Interviewer: The target is a DUF7716 domain-containing protein from Gammaproteobacteria: MVQKNLREVLRDAGNIDWRLALYLPKDVSSWGLDSLVMIEDPDDVDSDDPDEDPDVVKDAGYRYVMGIQSIQGIVNNENLQKNNVSDEDLFKAFIYYFENDAFIKL

The starting binder is: RNKRRFLDLIKNEKNDLRARVDELGGFESPEFRAEVESRAERLAEETGRSPEEVREAFAEAVDELIEEARRQ

Folding the sequences together gives this model.
């Protein structure tokens, strides 16, 4: 699997299977546009625990962040509010959504 | 069992609906209620879950939106 960073995912989420989810390292303060992501099926687990992660994610020290469809929604919301959305604008919106369960208002 | 993907989809639809509530005429408008039903039907189709299950889960999320708005 080709390794992607968060910048690439935010720009190209429309070409990623919406059924998958994004994972990032557990330390949220380390997240940035150049952070390497994992994209995996969040339901590929052997447990009834809704918080259980796929083994490949756990073994890498990554944590669940949000579904790909949520990223698509973040990007669409930004594009509706502003022309020429920058990578930094997308990252702020992504972090805001993660922290607040809401779209950022510009 | 509730899966992560389903819960994320509910949250995303709720957030989109929050962003559109004013253009739909408010929480009590027929347009808002129609949009809630339309989104629930689309989610059921996309996830393969029963419409009743999806409608119930989404209604809980919408009730939270309404309560949130009343606190402002």
């Amino acid at each position: 699997m080709v390794q992607k960073n968060l910048r690439e995912v935010l720009r190209d989420a429309g070409n990623i299977d919406w059924r998958l989810a994004l994972y990032l390292p557990k330390d949220v303060s380390s997240w940035g546009l150049d952070s390497l992501v994992m994209i995996e099926d969040p339901d590929d687990v052997d447990s009834d625990d809704p918080d259980e992660d796929p083994d490949v994610v756990k073994d890498a020290g990554y944590r669940y962040v949000m579904g790909i469809q949520s990223i698509q929604g973040i990007v669409n919301n930004e594009n509706l509010q502003k022309n020429n959305v920058s990578d930094e604008d997308l990252f702020k919106a992504f972090i805001y959504y993660f922290e607040n369960d809401a779209f950022i208002k510009l | 069992r509730n899966k992560r993907r389903f819960l994320d989809l509910i949250k995303n639809e709720k957030n989109d609906l929050r962003a559109r509530v004013d253009e739909l005429g408010g929480f009590e408008s027929p347009e808002f209620r129609a949009e809630v039903e339309s989104r629930a039907e689309r989610l059921a189709e996309e996830t393969g879950r029963s419409p009743e299950e999806v409608r119930e889960a989404f209604a809980e999320a919408v009730d939270e939106l309404i309560e949130e708005a009343r606190r402002q």

Designer: All structures and binding outcomes here are computed predictions, not measurements.

Interviewer: What does Asn12Leu do in the binder's first helix?

Designer: It ranks better and becomes the parent, the design that further substitutions build on. Asparagine rests against target Ser70, while leucine also reaches Gln69 and Phe103. A nonpolar side chain probably suits that aromatic neighbour.

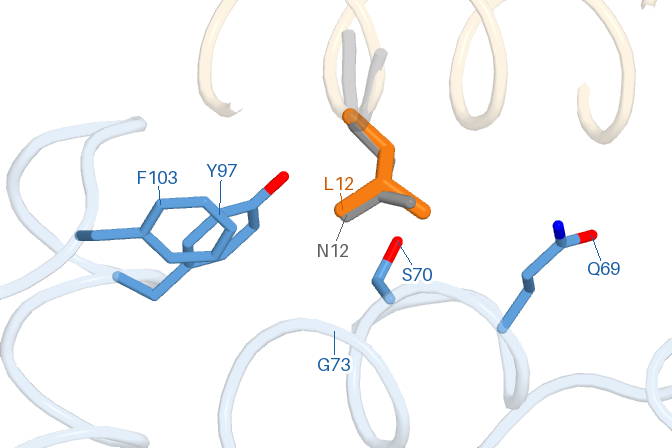
Asn12Leu near target Gln69, Ser70 and Phe103, with the old side chain gray, the new one orange and target residues blue. Only one of the repeated predictions is pictured each time, with dashes for its possible hydrogen bonds; only those that persist from model to model count as bonds in the text.

Interviewer: And Asn15Phe, one turn along?

Designer: Predicted affinity is lower. The ring still lies against target Tyr97 and Phe103, but cannot make asparagine's hydrogen bonds to Tyr97 and the Asp101 backbone, which likely explains the drop.

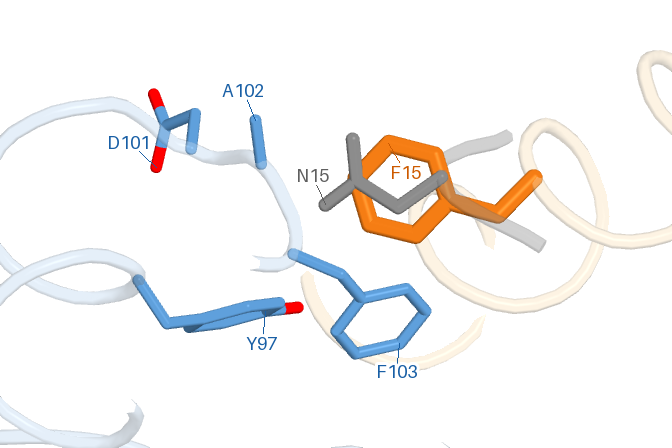
Asn15Phe beside target Tyr97, Asp101 and Phe103.

Interviewer: What about Asn15Trp, with Glu46Val in the second helix?

Designer: That ranks far worse, and the binder cannot be placed reliably. Tryptophan may disrupt the same hydrogen bonds, but valine's share is unknown.

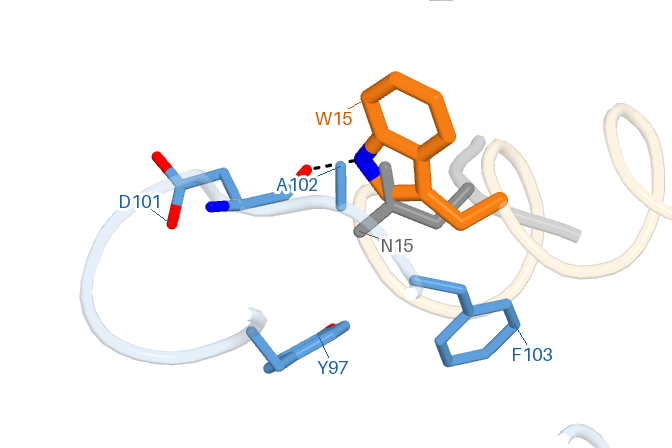
Asn15Trp with target Tyr97, Asp101 and Phe103.

Interviewer: How do Arg5Gln and Asp16Val fare?

Designer: They are predicted to bind better, and both carry forward. Glutamine gives up a salt bridge to target Asp43 and only grazes the surface, while valine settles against target Phe103, which aspartate hardly reaches. Removing a charge beside that ring may help, though neither substitution is tested alone.

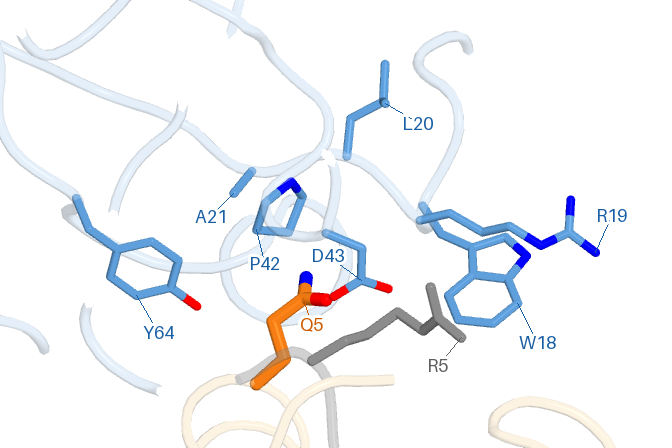
Arg5Gln among target Arg19, Pro42, Asp43 and Tyr64.

Interviewer: Take Arg4Asp, Gln5Leu and Ala19Gly together.

Designer: The design ranks worse, and the binder shifts. Position 4 loses its hold on target Asp51, Asp53 and Tyr64, plausibly because the acidic loop repels aspartate. Binder positions 5 and 19 make little contact before or after.

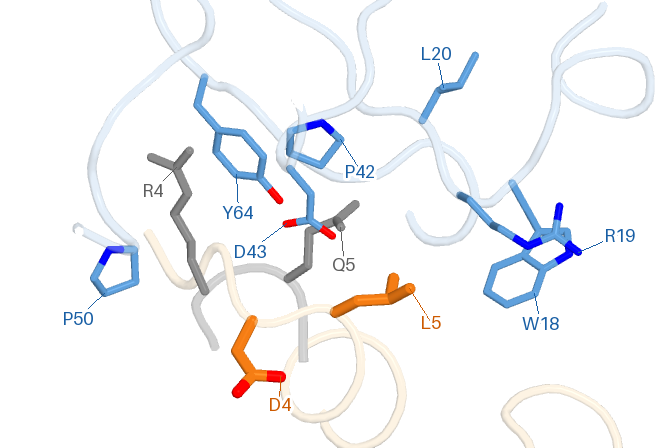
Arg4Asp and Gln5Leu near target Trp18, Pro50 and Tyr64.

Interviewer: What happens with Leu12Lys and Asn15Leu?

Designer: Predicted affinity is far lower, with no dependable binding arrangement. I infer two costs: a charge replaces leucine beside target Phe103, and position 15 can no longer hydrogen-bond to the target's Asp101 backbone.

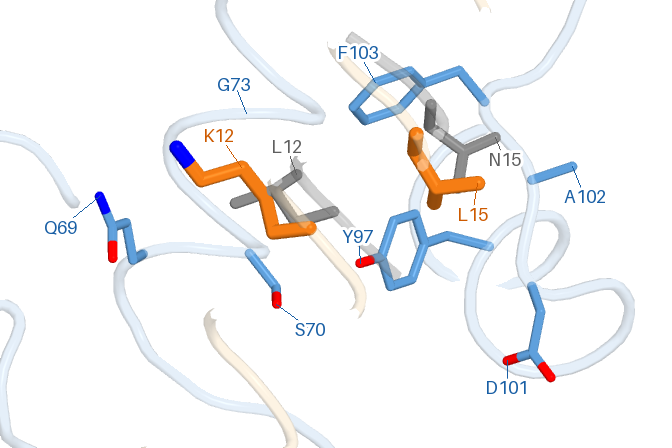
Leu12Lys and Asn15Leu facing target Ser70, Asp101 and Phe103.

Interviewer: And Asp8Asn with Glu46Tyr?

Designer: This ranks far worse. Position 8 still hydrogen-bonds to target Tyr64 but stops packing against it, and position 46 stays on target Trp18. Elsewhere, a few contacts go and one appears. Aspartate's charge may matter, but the contacts don't explain so large a fall.

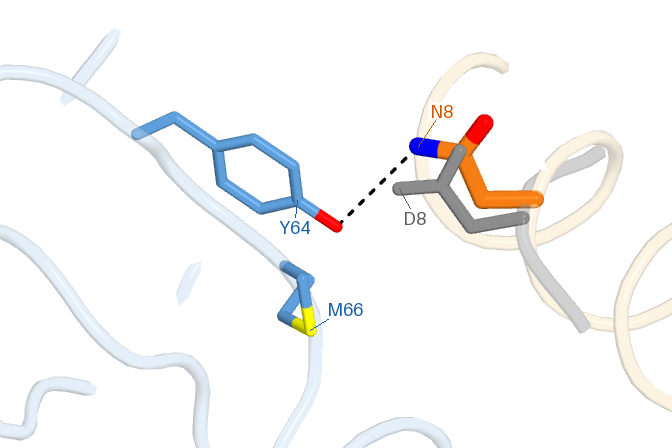
Asp8Asn beside target Tyr64 and Met66.

Interviewer: Where do Arg4Tyr and Glu46Trp land?

Designer: They are predicted to bind far worse. Tyrosine keeps contact with target Tyr64 but loses the Asp53 salt bridge and the hydrogen bond to the Asp51 backbone. Tryptophan touches target Arg19 as well as Trp18, apparently without compensating.

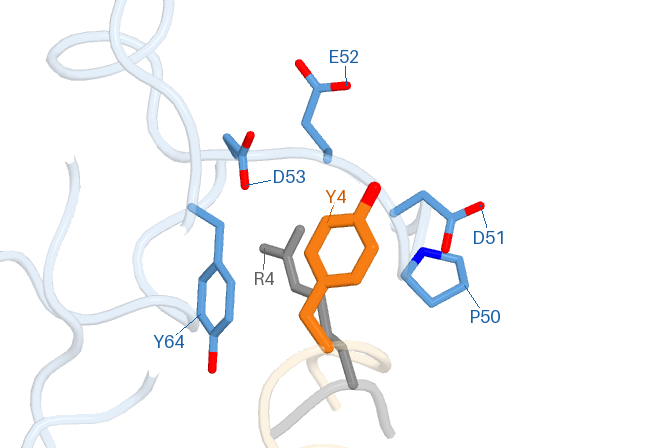
Arg4Tyr near target Asp51, Asp53 and Tyr64.

Interviewer: What about Arg4Lys alone?

Designer: It ranks worse. Lysine preserves the packing and the salt bridge to target Asp53, but not the bond to the Asp51 backbone. Positive charge alone seems insufficient here, and arginine's branched tip offers more hydrogen-bond donors.

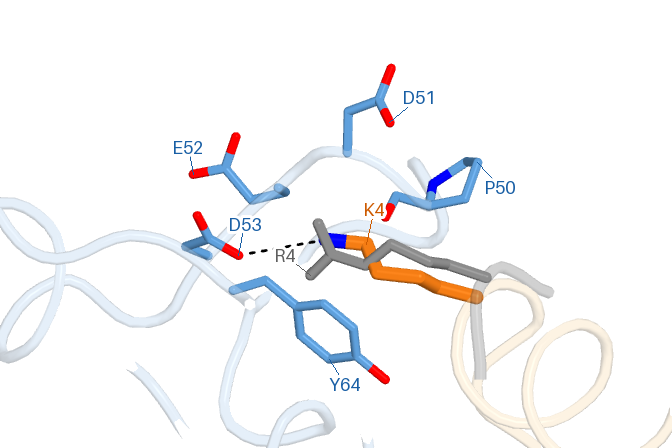
Arg4Lys near target Asp51, Asp53 and Tyr64.

Interviewer: And Asn2Tyr, Arg4Leu and Leu12Asp?

Designer: That design ranks far worse and has no trustworthy placement. It replaces a residue bonded to target Pro42 and Asp43, removes the charge paired with Asp53, and puts an acid where leucine meets Phe103. Any of these could contribute.

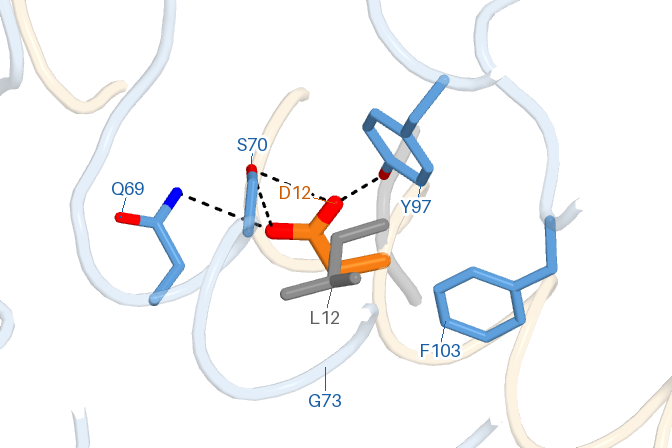
Leu12Asp with target Gln69, Ser70 and Phe103.

Interviewer: How about Lys3Arg, Gln5Phe and Ala19Glu?

Designer: Predicted affinity is higher, and all three enter the parent. Each firms up a marginal contact. Arginine lies against target Pro50, with a hydrogen bond between their backbones. Phenylalanine covers target Trp18, Arg19, Pro42 and Gly67, and glutamate meets target Phe103. The credit cannot be divided.

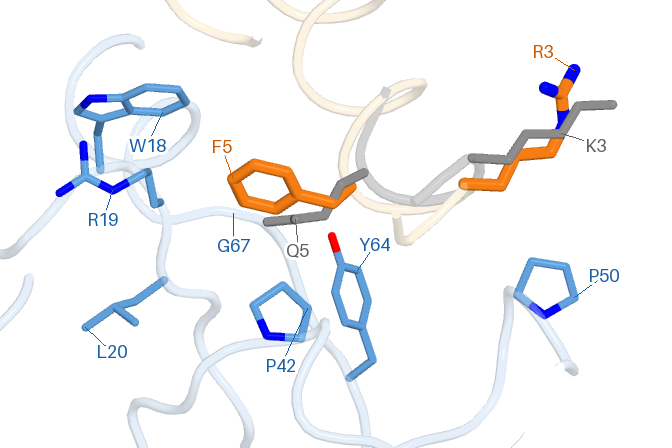
Gln5Phe and Lys3Arg among target Trp18, Arg19, Pro42 and Pro50.

Interviewer: What do Val16Ile and Glu19Ser do?

Designer: They rank worse. Isoleucine touches target Phe103 as valine does, while the short serine makes no lasting contact. Lost reach at position 19 is a plausible cause.

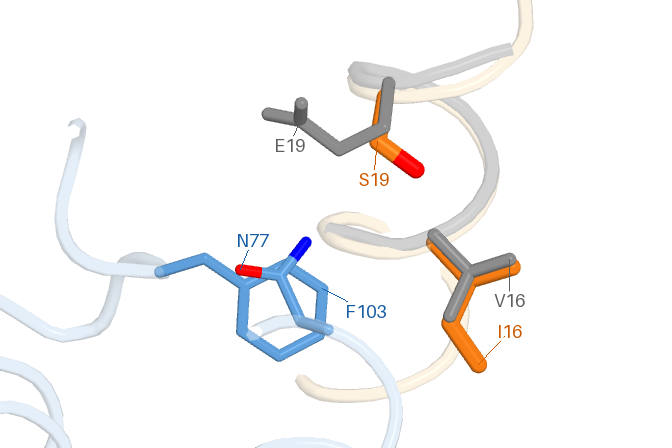
Val16Ile and Glu19Ser beside target Asn77 and Phe103.

Interviewer: And Phe5Gly?

Designer: Predicted affinity is about the same, so the parent stays. The ring's packing disappears, and glycine only brushes target Tyr64. New hydrogen bonds, from binder Asn2 to target Asp43 and binder Glu46 to target Gln69, may offset the losses.

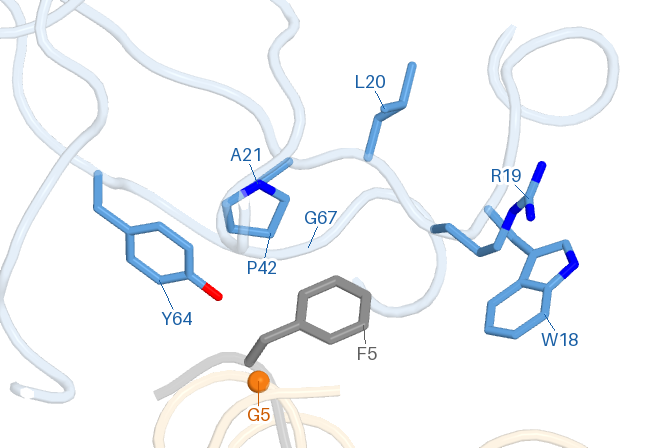
Phe5Gly near target Trp18, Pro42 and Tyr64.

Interviewer: What about Phe5Trp?

Designer: It too ranks about level, and phenylalanine remains. Tryptophan covers much the same patch and hydrogen-bonds to the backbone of target Arg19. More contact here need not mean better predicted binding.

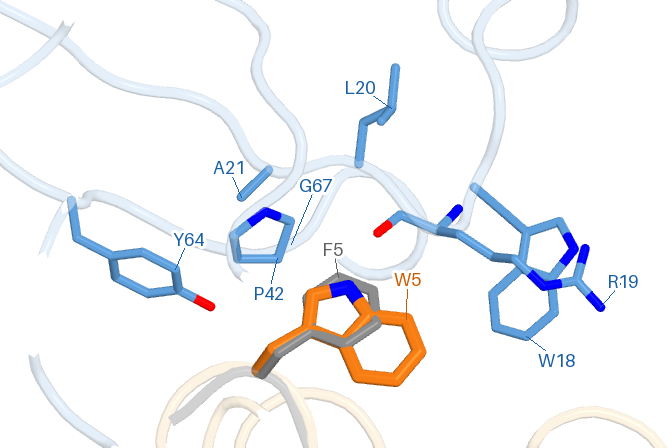
Phe5Trp with target Trp18, Arg19 and Pro42.

Interviewer: How do Val16Gln and Glu19Arg compare?

Designer: The pair is predicted to bind better and is kept. Glutamine maintains contact with target Phe103, while position 19 leaves that ring to hydrogen-bond with target Asn77. Arginine's length and donor groups may be the advantage, though its effect is not isolated.

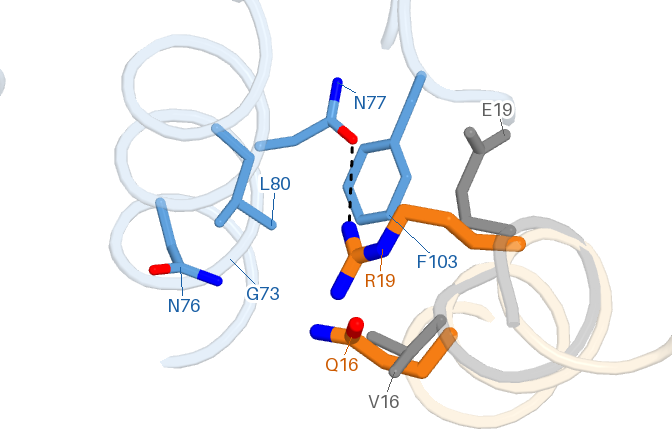
Val16Gln and Glu19Arg near target Asn77 and Phe103.

Interviewer: Take Phe5Leu, Arg19His and Glu46Gln.

Designer: Together they rank far worse. Histidine trades the bond to target Asn77 for contact with Phe103. Leucine packs only against target Pro42, and binder Leu9 loses target Trp18, which position 46 still touches. Since position 5 tolerates glycine, the other substitutions may matter more.

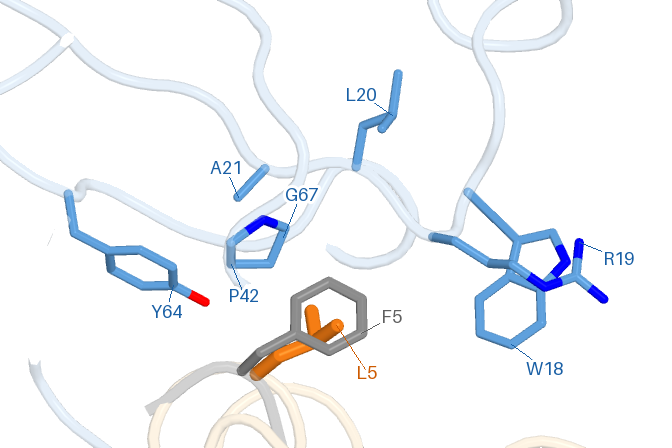
Phe5Leu among target Trp18, Pro42 and Tyr64.

Interviewer: And Leu9Tyr, Lys11Arg and Gln16Val?

Designer: Predicted affinity is lower. Tyrosine retains target Trp18 and Gln69, even adding a hydrogen bond to the latter, and valine stays on target Phe103. Arginine keeps the salt bridge to target Asp101 but loses lysine's packing on Tyr97. The contacts single out no cause.

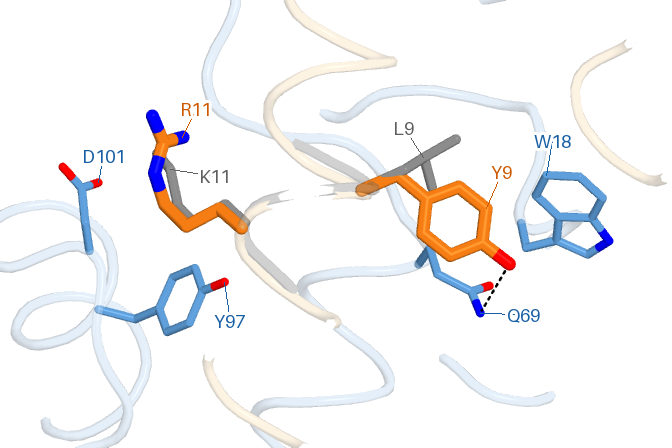
Leu9Tyr and Lys11Arg with target Trp18, Gln69, Tyr97 and Asp101.

Interviewer: What comes of Asn15Ala with Gln16Ile?

Designer: It is predicted to bind far worse. Both positions still touch target Phe103, but alanine lacks asparagine's hydrogen bonds to Tyr97 and Asp101. Every design replacing binder Asn15 falls behind, suggesting that its amide matters.

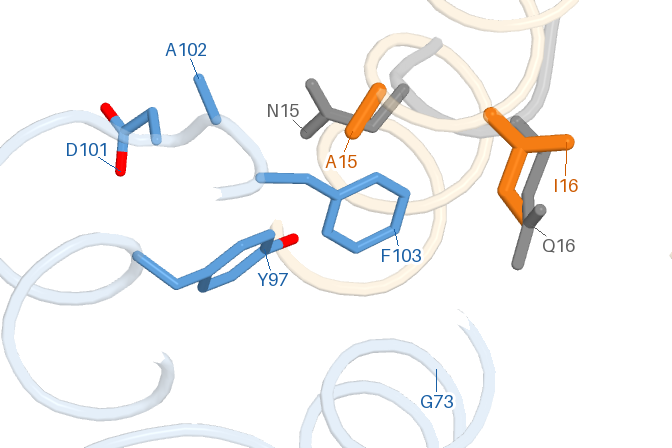
Asn15Ala and Gln16Ile beside target Tyr97, Asp101 and Phe103.

Interviewer: How about Asn2Glu, Phe5Arg and Phe27Val?

Designer: That ranks worse, leaving the parent unchanged. Arginine gains a salt bridge to target Asp43, but position 2 lets go of Pro42 and Asp43, and binder Arg3 and Arg4 lose bonds to the acidic loop. Glutamate may be repelled there. Binder position 27, in a loop, has no stable target contact either way.

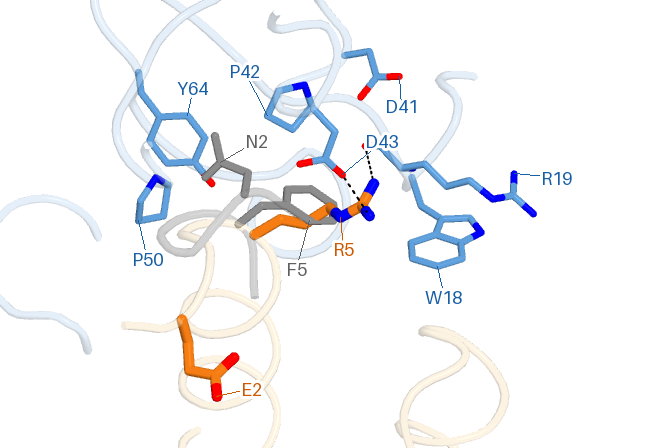
Asn2Glu and Phe5Arg near target Arg19, Pro42 and Asp43.

Interviewer: Which design ranks best overall?

Designer: The one carrying Lys3Arg, Arg5Phe, Asn12Leu, Asp16Gln and Ala19Arg. It ranks far better than the start, and its interface is predicted with confidence.

Its sequence is: RNRRFFLDLIKLEKNQLRRRVDELGGFESPEFRAEVESRAERLAEETGRSPEEVREAFAEAVDELIEEARRQ

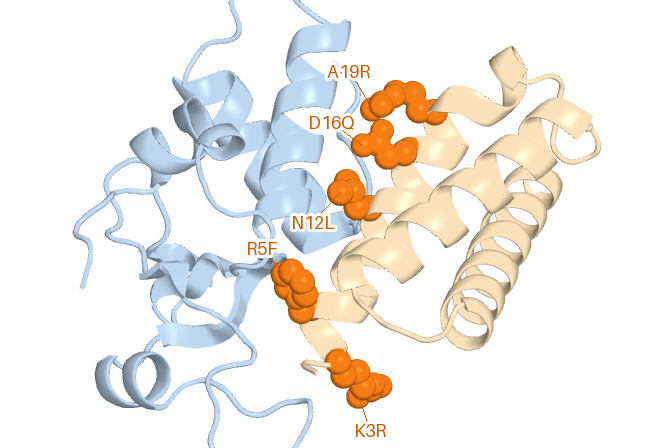
The final complex, with the target pale blue, the binder pale orange and side chains that differ from the start as orange spheres.

Interviewer: So what does this target want from a binder?

Designer: The predictions favor an interface carried by the first helix. At its start, they favor Asn2 by target Pro42 and Asp43, and arginines at 3 and especially 4 against the acidic loop. In the middle, they favor Asp8 on target Tyr64, Leu9 on Trp18, Lys11 on Asp101 and a nonpolar Leu12 by Phe103. Further along, they favor Asn15's small amide for target Tyr97 and Asp101, an uncharged residue at 16 against Phe103, and a long hydrogen-bond donor at 19 for Asn77.

Single substitutions support the choices at 4, 12 and 15, while the rest are inferred from combinations. Position 5 tolerates very different sizes. The predictions disfavor replacing binder Arg4 or Asn15 and, less certainly, putting a charge at 12 or replacing binder Asp8 or Glu46.